# Antibody Fv design against a Bacillales helix-turn-helix protein

The target is a helix-turn-helix domain-containing protein from Bacillales.

Target sequence (residues written without a prefix): MYSFDSKEELAVWISHELVSTAEAMEILECTRQNLHSFVKRGKLTPVKETNRERLFWRSDVLARKEEAAIYNRK

Starting Fv (heavy chain H: and light chain L:, each numbered sequentially): VH: QVQLVESGGGLVQPGRSLRLSCAASGFTITSVRMMAWVRQAPGKGLEWVGAIHIPYAVEYKAEWAKGRVTISKDTSKNQVVLTMTNMDPVDTATYYCASDKSAGSIYYGFDYWGQGTLVTVSS VL: DIQMTQSPSSLSASVGDRVTITCRASQGISSELAWYQQKPGKAPKLLIYGASSRASGVPSRFSGSGSGTDFTLTISSLQPEDFATYYCQNYRYGGGPIFTFGGGTKVEIK

Structure prediction before any mutation:
């Protein structure tokens, strides 16, 4: 459970915990096409989506990175 | 050239207040997300004191620092300020100012540090 | 506050040795961990951010790994300039204590 004493504290938390497509690509060290493929295949689920942008939980992107790292060691 | 310079250190009497300034040069503080104060007692490890998220002016403080510490920004002077009340000899330390890598990066670390200012609390 | 437990507190090593330092968080911090190097009389220097990414200009002999609560800094072949004290740091935003440092690991010449 998360609680915040102000809108500003919540905004700081969101700015860290919610990542854009560009930020997700930076974390994953992948192309936009790779990221789209992860979303299309259900390997990564956007928290919110508009016609121009997807937003993801940082923890979901990091979990995907962990899976990719294990796979790429082979 | 990017630089952080702490000032306001020196001898402080027990029970008095401390005011430290961290002046940035080579960049504006509005270009970073977080600036922090970290202290190190002689011969001891690093201990964070508090930080300020610059865009939203949100303070974060170590649990021991709550009630004693205020961290503020002064964008007109390109500085952050630490105020600390009721100083005690255990607060004797070098106080460092640090900033995160850059705005827009999703991986944070304090990659700019000042050289520190020594604060000695003694009668 | 999240406690960061570093081990060992000190170690002695020779140039060329492989050195491993560990850091354990009292709660899960995902990959939100940094490593710093500090030499006597100097400010800390960022080595690793995000548990595993090297900061600019950091030699490839430094590597970081781990996630959740258990993290490791490895120096694959110790060099003379690497004798220093190393600190891990939690830097998770929001909701609670952040920026907590481990107690440090002093790496000394054998």
């Amino acid at each position: 459970m998360y609680s915040f004493d102000s809108k500003e504290e919540l905004a700081v938390w969101i700015s860290h915990e919610l990542v854009s497509t560009a930020e997700a690509m930076e974390i994953l060290e992948c192309t936009r096409q790779n990221l789209h493929s992860f979303v299309k295949r259900g390997k990564l689920t956007p928290v919110k989506e508009t016609n121009r942008e997807r937003l993801f939980w940082r923890s979901d992107v990091l979990a995907r990175k962990e899976e990719a790292a294990i796979y790429n060691r082979k | 050239q990017v630089q952080l310079v702490e000032s306001g250190g020196g001898l402080v009497q027990p029970g008095r207040s401390l005011r430290l300034s961290c002046a940035a040069s080579g960049f504006t503080i509005t270009s970073v997300r977080m600036m922090a104060w970290v202290r190190q007692a002689p011969g001891k490890g690093l201990e964070w004191v508090g930080a300020i998220h610059i865009p939203y002016a949100v303070e974060y403080k170590a649990e021991w620092a709550k009630g004693r510490v205020t961290i503020s920004k002064d964008t007109s002077k390109n500085q952050v300020v630490l105020t600390m009340t009721n100083m005690d000899p255990v607060d004797t330390a070098t106080y460092y100012c640090a900033s995160d890598k850059s705005a827009g990066s999703i991986y944070y670390g304090f990659d700019y540090w000042g050289q520190g200012t020594l604060v000695t609390v003694s009668s | 506050d999240i406690q960061m437990t570093q081990s060992p507190s000190s170690l002695s090593a020779s140039v060329g040795d492989r050195v491993t330092i560990t850091c354990r968080a009292s709660q899960g911090i995902s990959s939100e961990l940094a490593w710093y190097q500090q030499k006597p009389g100097k400010a800390p220097k960022l080595l690793i951010y995000g548990a595993s990414s090297r900061a600019s200009g950091v030699p490839s002999r430094f590597s970081g790994s781990g996630s959740g609560t258990d993290f490791t800094l490895t120096i694959s072949s110790l060099q003379p300039e690497d004798f220093a004290t190393y600190y891990c740091q939690n830097y998770r935003y929001g909701g609670g204590p952040i920026f907590t440092f481990g107690g440090g690991t002093k790496v000394e010449i054998k």

All structures and outcomes here are predictions from a structural model, plausible but untested by experiment.

## Round 1

L:Gly94→Met scores level with the starting design, which stays the current lead. This CDR-L3 glycine only grazes target Trp13, and methionine finds no lasting partner. L:Ser30 and L:Glu32 come to rest against Leu62, without net benefit.

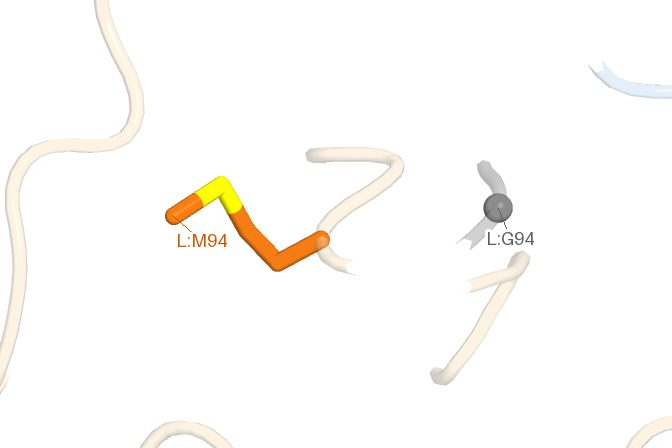
L:Gly94→Met, with the old binder overlaid on the new pose, the old side chain gray, the new one orange, and no target residue (blue in other close-ups) near enough to draw. The close-ups each come from a single predicted structure, whose polar contacts are dashed; the description keeps to bonds found in a majority of the models.

## Round 2

L:Glu32→His + L:Tyr93→Gly is a large predicted loss. In the current lead, L:Glu32 forms a salt bridge with Arg58 and a hydrogen bond to His16, while L:Tyr93 covers Val12 and His16. The variant cannot be placed reliably. Losing the charge, the ring or both may be responsible.

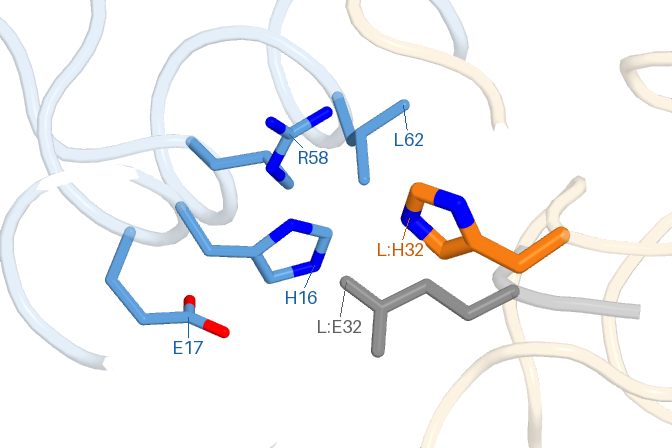
L:Glu32→His beside target His16, Glu17, Arg58 and Leu62.

## Round 3

H:Val58→Asp + H:Tyr107→Trp ranks far worse, with no dependable binding pose. H:Val58 in CDR-H2 lies against Glu8, Glu9 and Val12, where aspartate would probably be repelled. In CDR-H3, H:Tyr107 touches Ile27 and hydrogen-bonds to Lys65, and the larger tryptophan may not fit. The two effects cannot be separated.

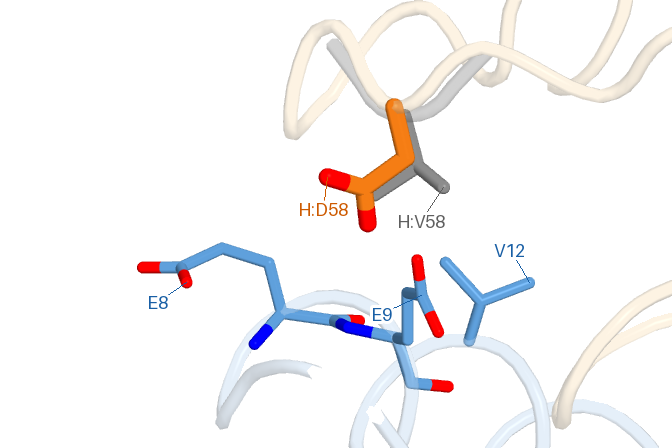
H:Val58→Asp, overlaid on the earlier pose, with target Glu8, Glu9 and Val12.

## Round 4

H:Tyr56→Gln + L:Ser31→Lys leaves the ranking about the same and is not kept. Glutamine preserves the CDR-H2 contacts with Ala11 and Val12, suggesting that a ring is optional there. In CDR-L1, lysine gives up the serine's faint contact with Leu62.

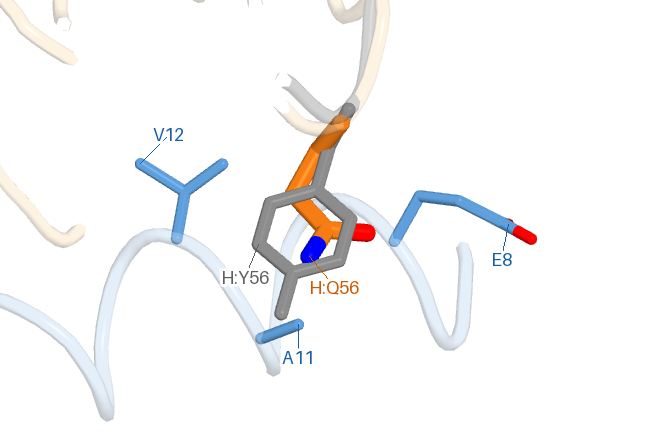
H:Tyr56→Gln near target Glu8, Ala11 and Val12.

## Round 5

With H:Tyr56→Ser + H:Ile106→Arg, the modelled interface deteriorates sharply and the pose becomes uncertain. H:Ile106 in CDR-H3 sits against Glu23, Glu26 and Ile27, its backbone hydrogen-bonded to Arg58. Despite the nearby glutamates, arginine may be too long or too close to Arg58. Serine may also be too small to cover Ala11 and Val12.

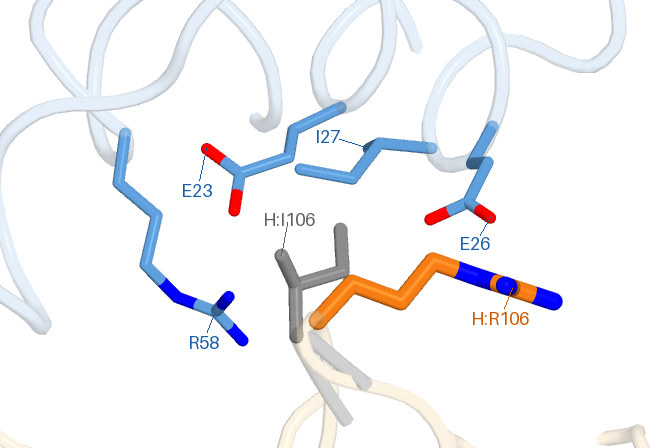
H:Ile106→Arg among target Glu23, Glu26, Ile27 and Arg58.

## Round 6

L:Tyr93→Ala is expected neither to help nor to hurt, so the current lead stands. Alanine keeps the His16 contact and loses Val12. This CDR-L3 ring therefore seems dispensable, which points to L:Glu32→His, or to glycine's flexibility, as the trouble in round 2.

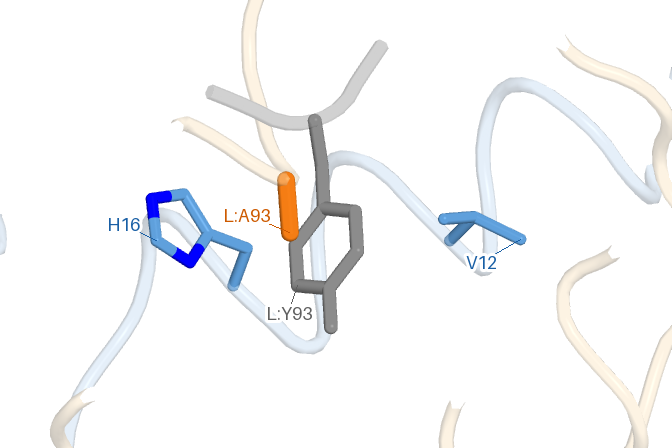
L:Tyr93→Ala with target Val12 and His16.

## Round 7

L:Ser30→Tyr scores above the current lead and replaces it. Serine in CDR-L1 hardly reaches Leu62, whereas tyrosine lies across Leu62 and Ala63, probably burying a nonpolar patch of helix. The L:Gly68 backbone also gains a hydrogen bond to Glu66, and L:Glu32 trades its His16 hydrogen bond for contact with Leu62.

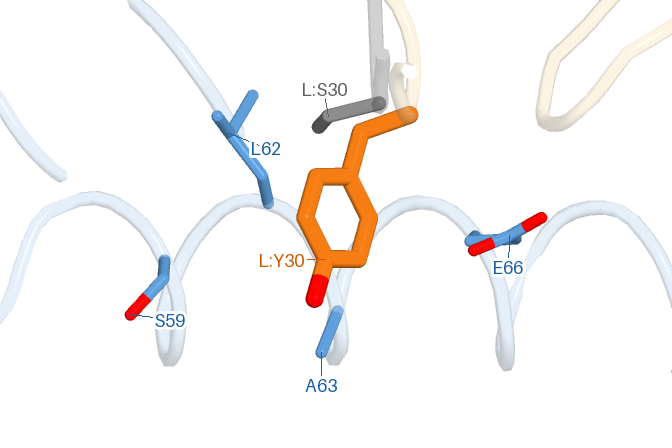
L:Ser30→Tyr, with the old binder overlaid on the new pose, beside target Ser59, Leu62, Ala63 and Glu66.

## Round 8

H:Arg33→Ser + L:Glu32→Tyr is expected to hurt badly, and no trustworthy pose emerges. H:Arg33 in CDR-H1 has no stable target contact, while L:Glu32 pairs with Arg58 and touches Leu62. The missing salt bridge is the likelier cause, although H:Arg33 could matter indirectly.

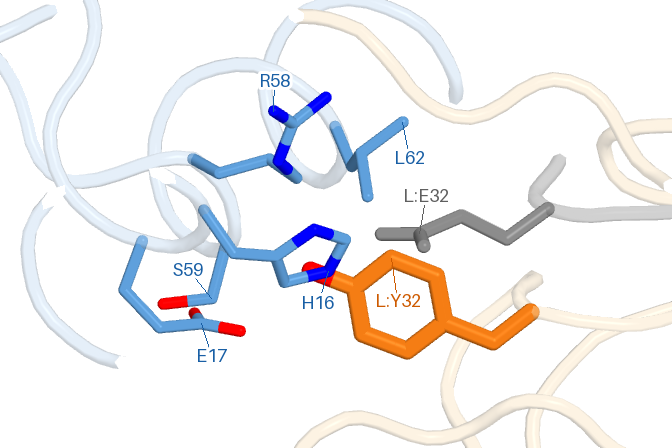
L:Glu32→Tyr among target His16, Glu17, Arg58, Ser59 and Leu62.

## Round 9

H:Ile106→Phe + L:Tyr30→Ser ranks worse. Phenylalanine touches Ile27 and Arg58 but gives up Glu23, Glu26 and the backbone hydrogen bond. Restoring serine undoes the packing on Leu62 and Ala63, and the L:Gly68 bond to Glu66 disappears. Given round 7, that reversal alone could explain the result.

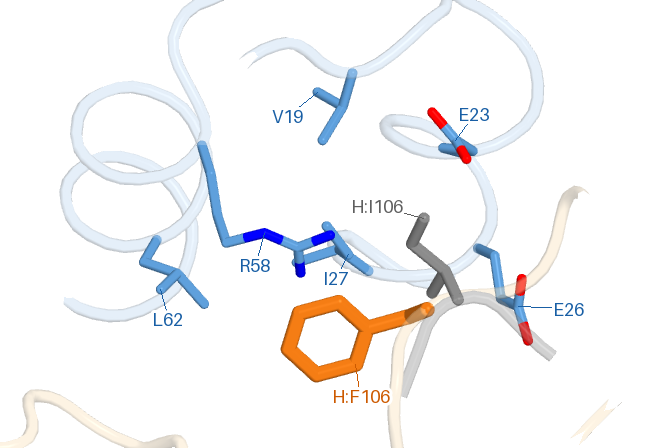
H:Ile106→Phe with target Val19, Glu23, Glu26, Ile27, Arg58 and Leu62.

## Round 10

H:Tyr107→Phe + L:Tyr30→Asn scores below the current lead. Phenylalanine, lacking a hydroxyl, loses the bond to Lys65, and asparagine only brushes Ser59 and Leu62. The pose shifts: L:Glu32 regains its bond to His16, but H:Tyr108 leaves that residue and H:Ile106 loses its bond to Arg58. Either change could contribute.

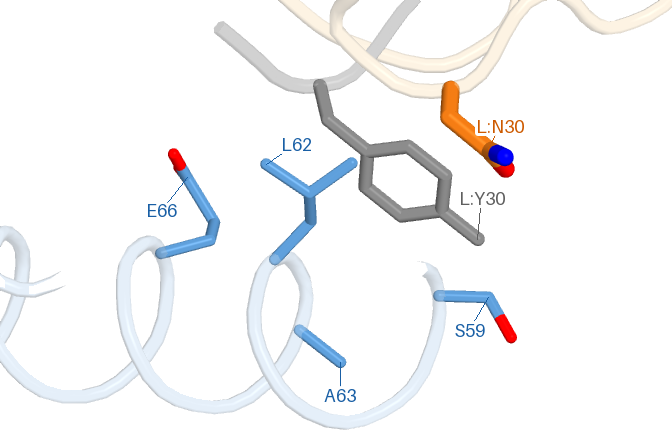
L:Tyr30→Asn near target Ser59, Leu62, Ala63 and Glu66.

## Round 11

H:Ile106→Val + L:Tyr93→Phe brings a predicted gain, and both changes are carried forward. Valine, smaller but still β-branched, keeps all the isoleucine's contacts. L:Tyr93 touches only His16 by this stage, whereas phenylalanine also reaches Val12 and Trp13. The less polar ring may suit that surface, but neither change is tested alone.

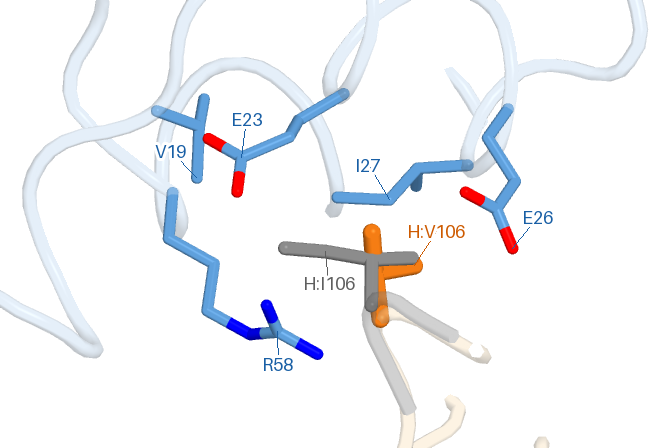
H:Ile106→Val among target Val19, Glu23, Glu26, Ile27 and Arg58.

## Round 12

With H:Asp111→Leu + L:Gly95→Pro, the modelled interface improves, and this design becomes the current lead. Proline in CDR-L3 meets Tyr2 and Phe4 in a target loop, where glycine had no steady contact. Proline stacks well on aromatic rings and may stiffen its own loop. Neither residue at H:111 in CDR-H3 engages the target, though an indirect contribution remains possible. The gain comes despite H:Tyr107 losing its bond to Lys65.

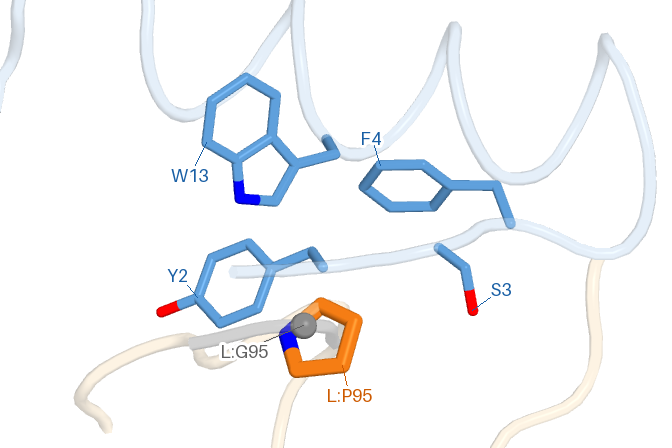
L:Gly95→Pro beside target Tyr2, Ser3, Phe4 and Trp13.

## Round 13

H:Ala103→Lys + L:Ile98→Ser scores far below the current lead. Neither CDR3 position holds a target contact before or after. Elsewhere, H:Val106 loses Glu23, L:Phe93 picks up Val12 again, and L:Arg92 is no longer near the like-charged Arg58. These small differences do not explain so large a drop.

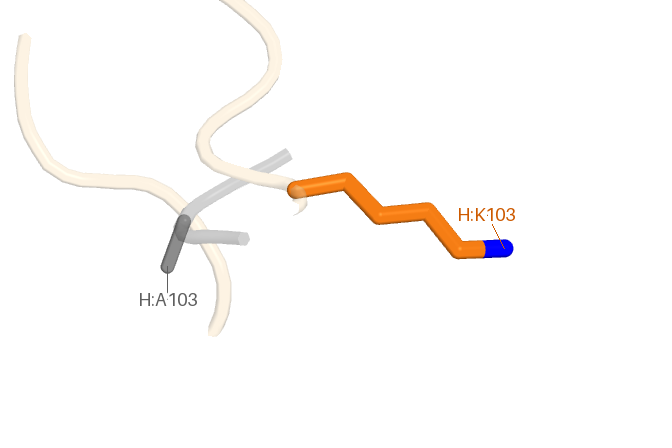
H:Ala103→Lys, with the old binder overlaid on the new pose and no target residue near enough to draw.

## Round 14

L:Glu32→Lys produces a large predicted loss. Lysine forms a salt bridge with Glu17 in place of the glutamate's bridge with Arg58 and contact with Leu62. L:Tyr30 also loses Ser59 and Ala63, and framework L:Ser67 loses Glu66. This single change suggests that pairing with Arg58 holds the light chain against that helix, consistent with rounds 2 and 8.

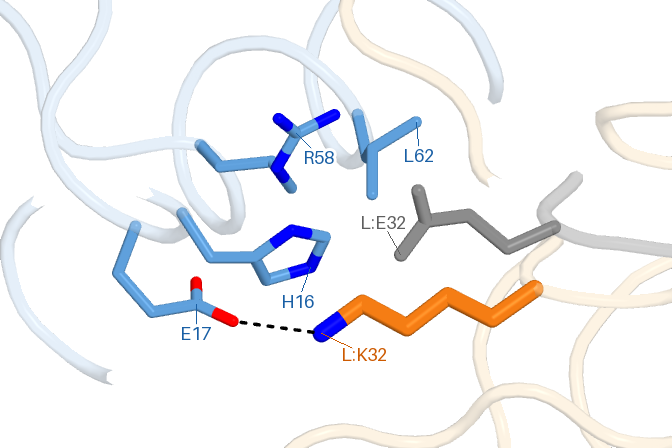
L:Glu32→Lys with target His16, Glu17, Arg58 and Leu62.

## Round 15

H:Tyr108→Leu + L:Ala55→Glu ranks alongside the current lead and is not adopted. Leucine in CDR-H3 rests on His16 as tyrosine does, so an aliphatic side chain appears adequate. L:55 in CDR-L2 stays out of steady contact, and added L:Phe93 packing on Val12 and Trp13 brings no net advantage.

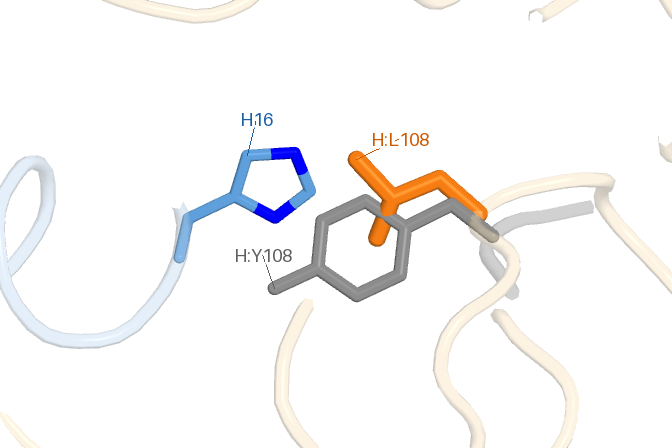
H:Tyr108→Leu next to target His16.

## Round 16

L:Ala55→Glu alone is predicted to make little difference, and the current lead is retained. Neither side chain engages the target, which fits the result and suggests that both changes in round 15 are roughly neutral.

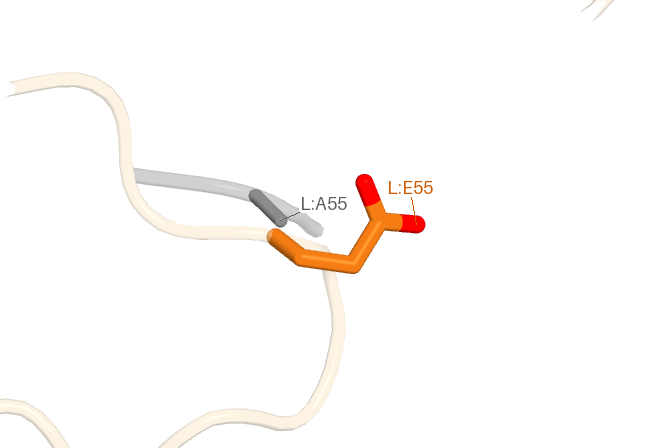
L:Ala55→Glu, with no target residue close enough to show.

## The resulting design

The best design is the one from round 12, carrying L:Ser30→Tyr + L:Tyr93→Phe + L:Gly95→Pro + H:Ile106→Val + H:Asp111→Leu. It ranks far better than the start, and its interface is predicted with confidence.

Final sequence: VH: QVQLVESGGGLVQPGRSLRLSCAASGFTITSVRMMAWVRQAPGKGLEWVGAIHIPYAVEYKAEWAKGRVTISKDTSKNQVVLTMTNMDPVDTATYYCASDKSAGSVYYGFLYWGQGTLVTVSS VL: DIQMTQSPSSLSASVGDRVTITCRASQGIYSELAWYQQKPGKAPKLLIYGASSRASGVPSRFSGSGSGTDFTLTISSLQPEDFATYYCQNYRFGPGPIFTFGGGTKVEIK

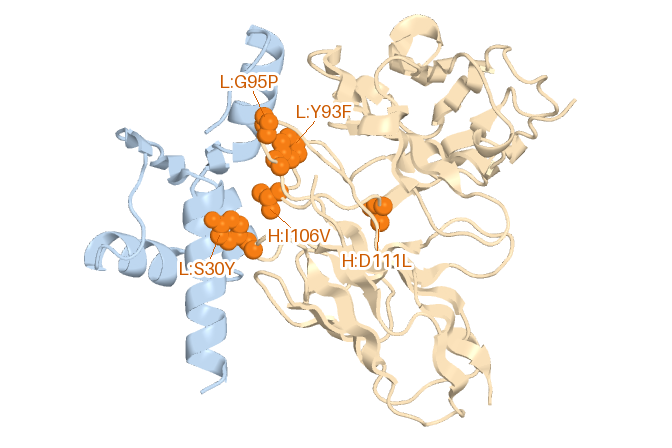
The final complex, with the target pale blue, the binder pale orange and the side chains that differ from the start as orange spheres.

## What this target wants from a binder

The predictions favor holding target Arg58 with both chains, through a salt bridge from L:Glu32 and a backbone hydrogen bond from H:106. A compact, branched hydrophobic residue at H:106, valine or isoleucine, fits against Glu23, Glu26 and Ile27.

Around that centre, they favor rings on nonpolar surfaces. L:Tyr30 over Leu62 and Ala63 has the clearest support, since it improves the ranking as a single change. L:Pro95 on Tyr2 and Phe4 and L:Phe93 on His16 each arrive with a second change, so their credit is less certain.

In CDR-H2, H:His53, H:Tyr56, H:Val58 and H:Tyr60 surround Val12. Polar links, not tested directly, join L:Arg92 to Glu17, L:Ser53 to Glu29 and the L:Gly94 backbone to Trp13. The model tolerates glutamine at H:56, leucine at H:108 and alanine at L:93.

The predictions argue against reversing the charge at L:32, probably against removing it, and against small polar residues at L:30. Paired changes also cast suspicion on aspartate at H:58, arginine or phenylalanine at H:106 and tryptophan at H:107. CDR3 positions without target contacts are not automatically free to vary, since H:Ala103→Lys + L:Ile98→Ser is expected to hurt severely.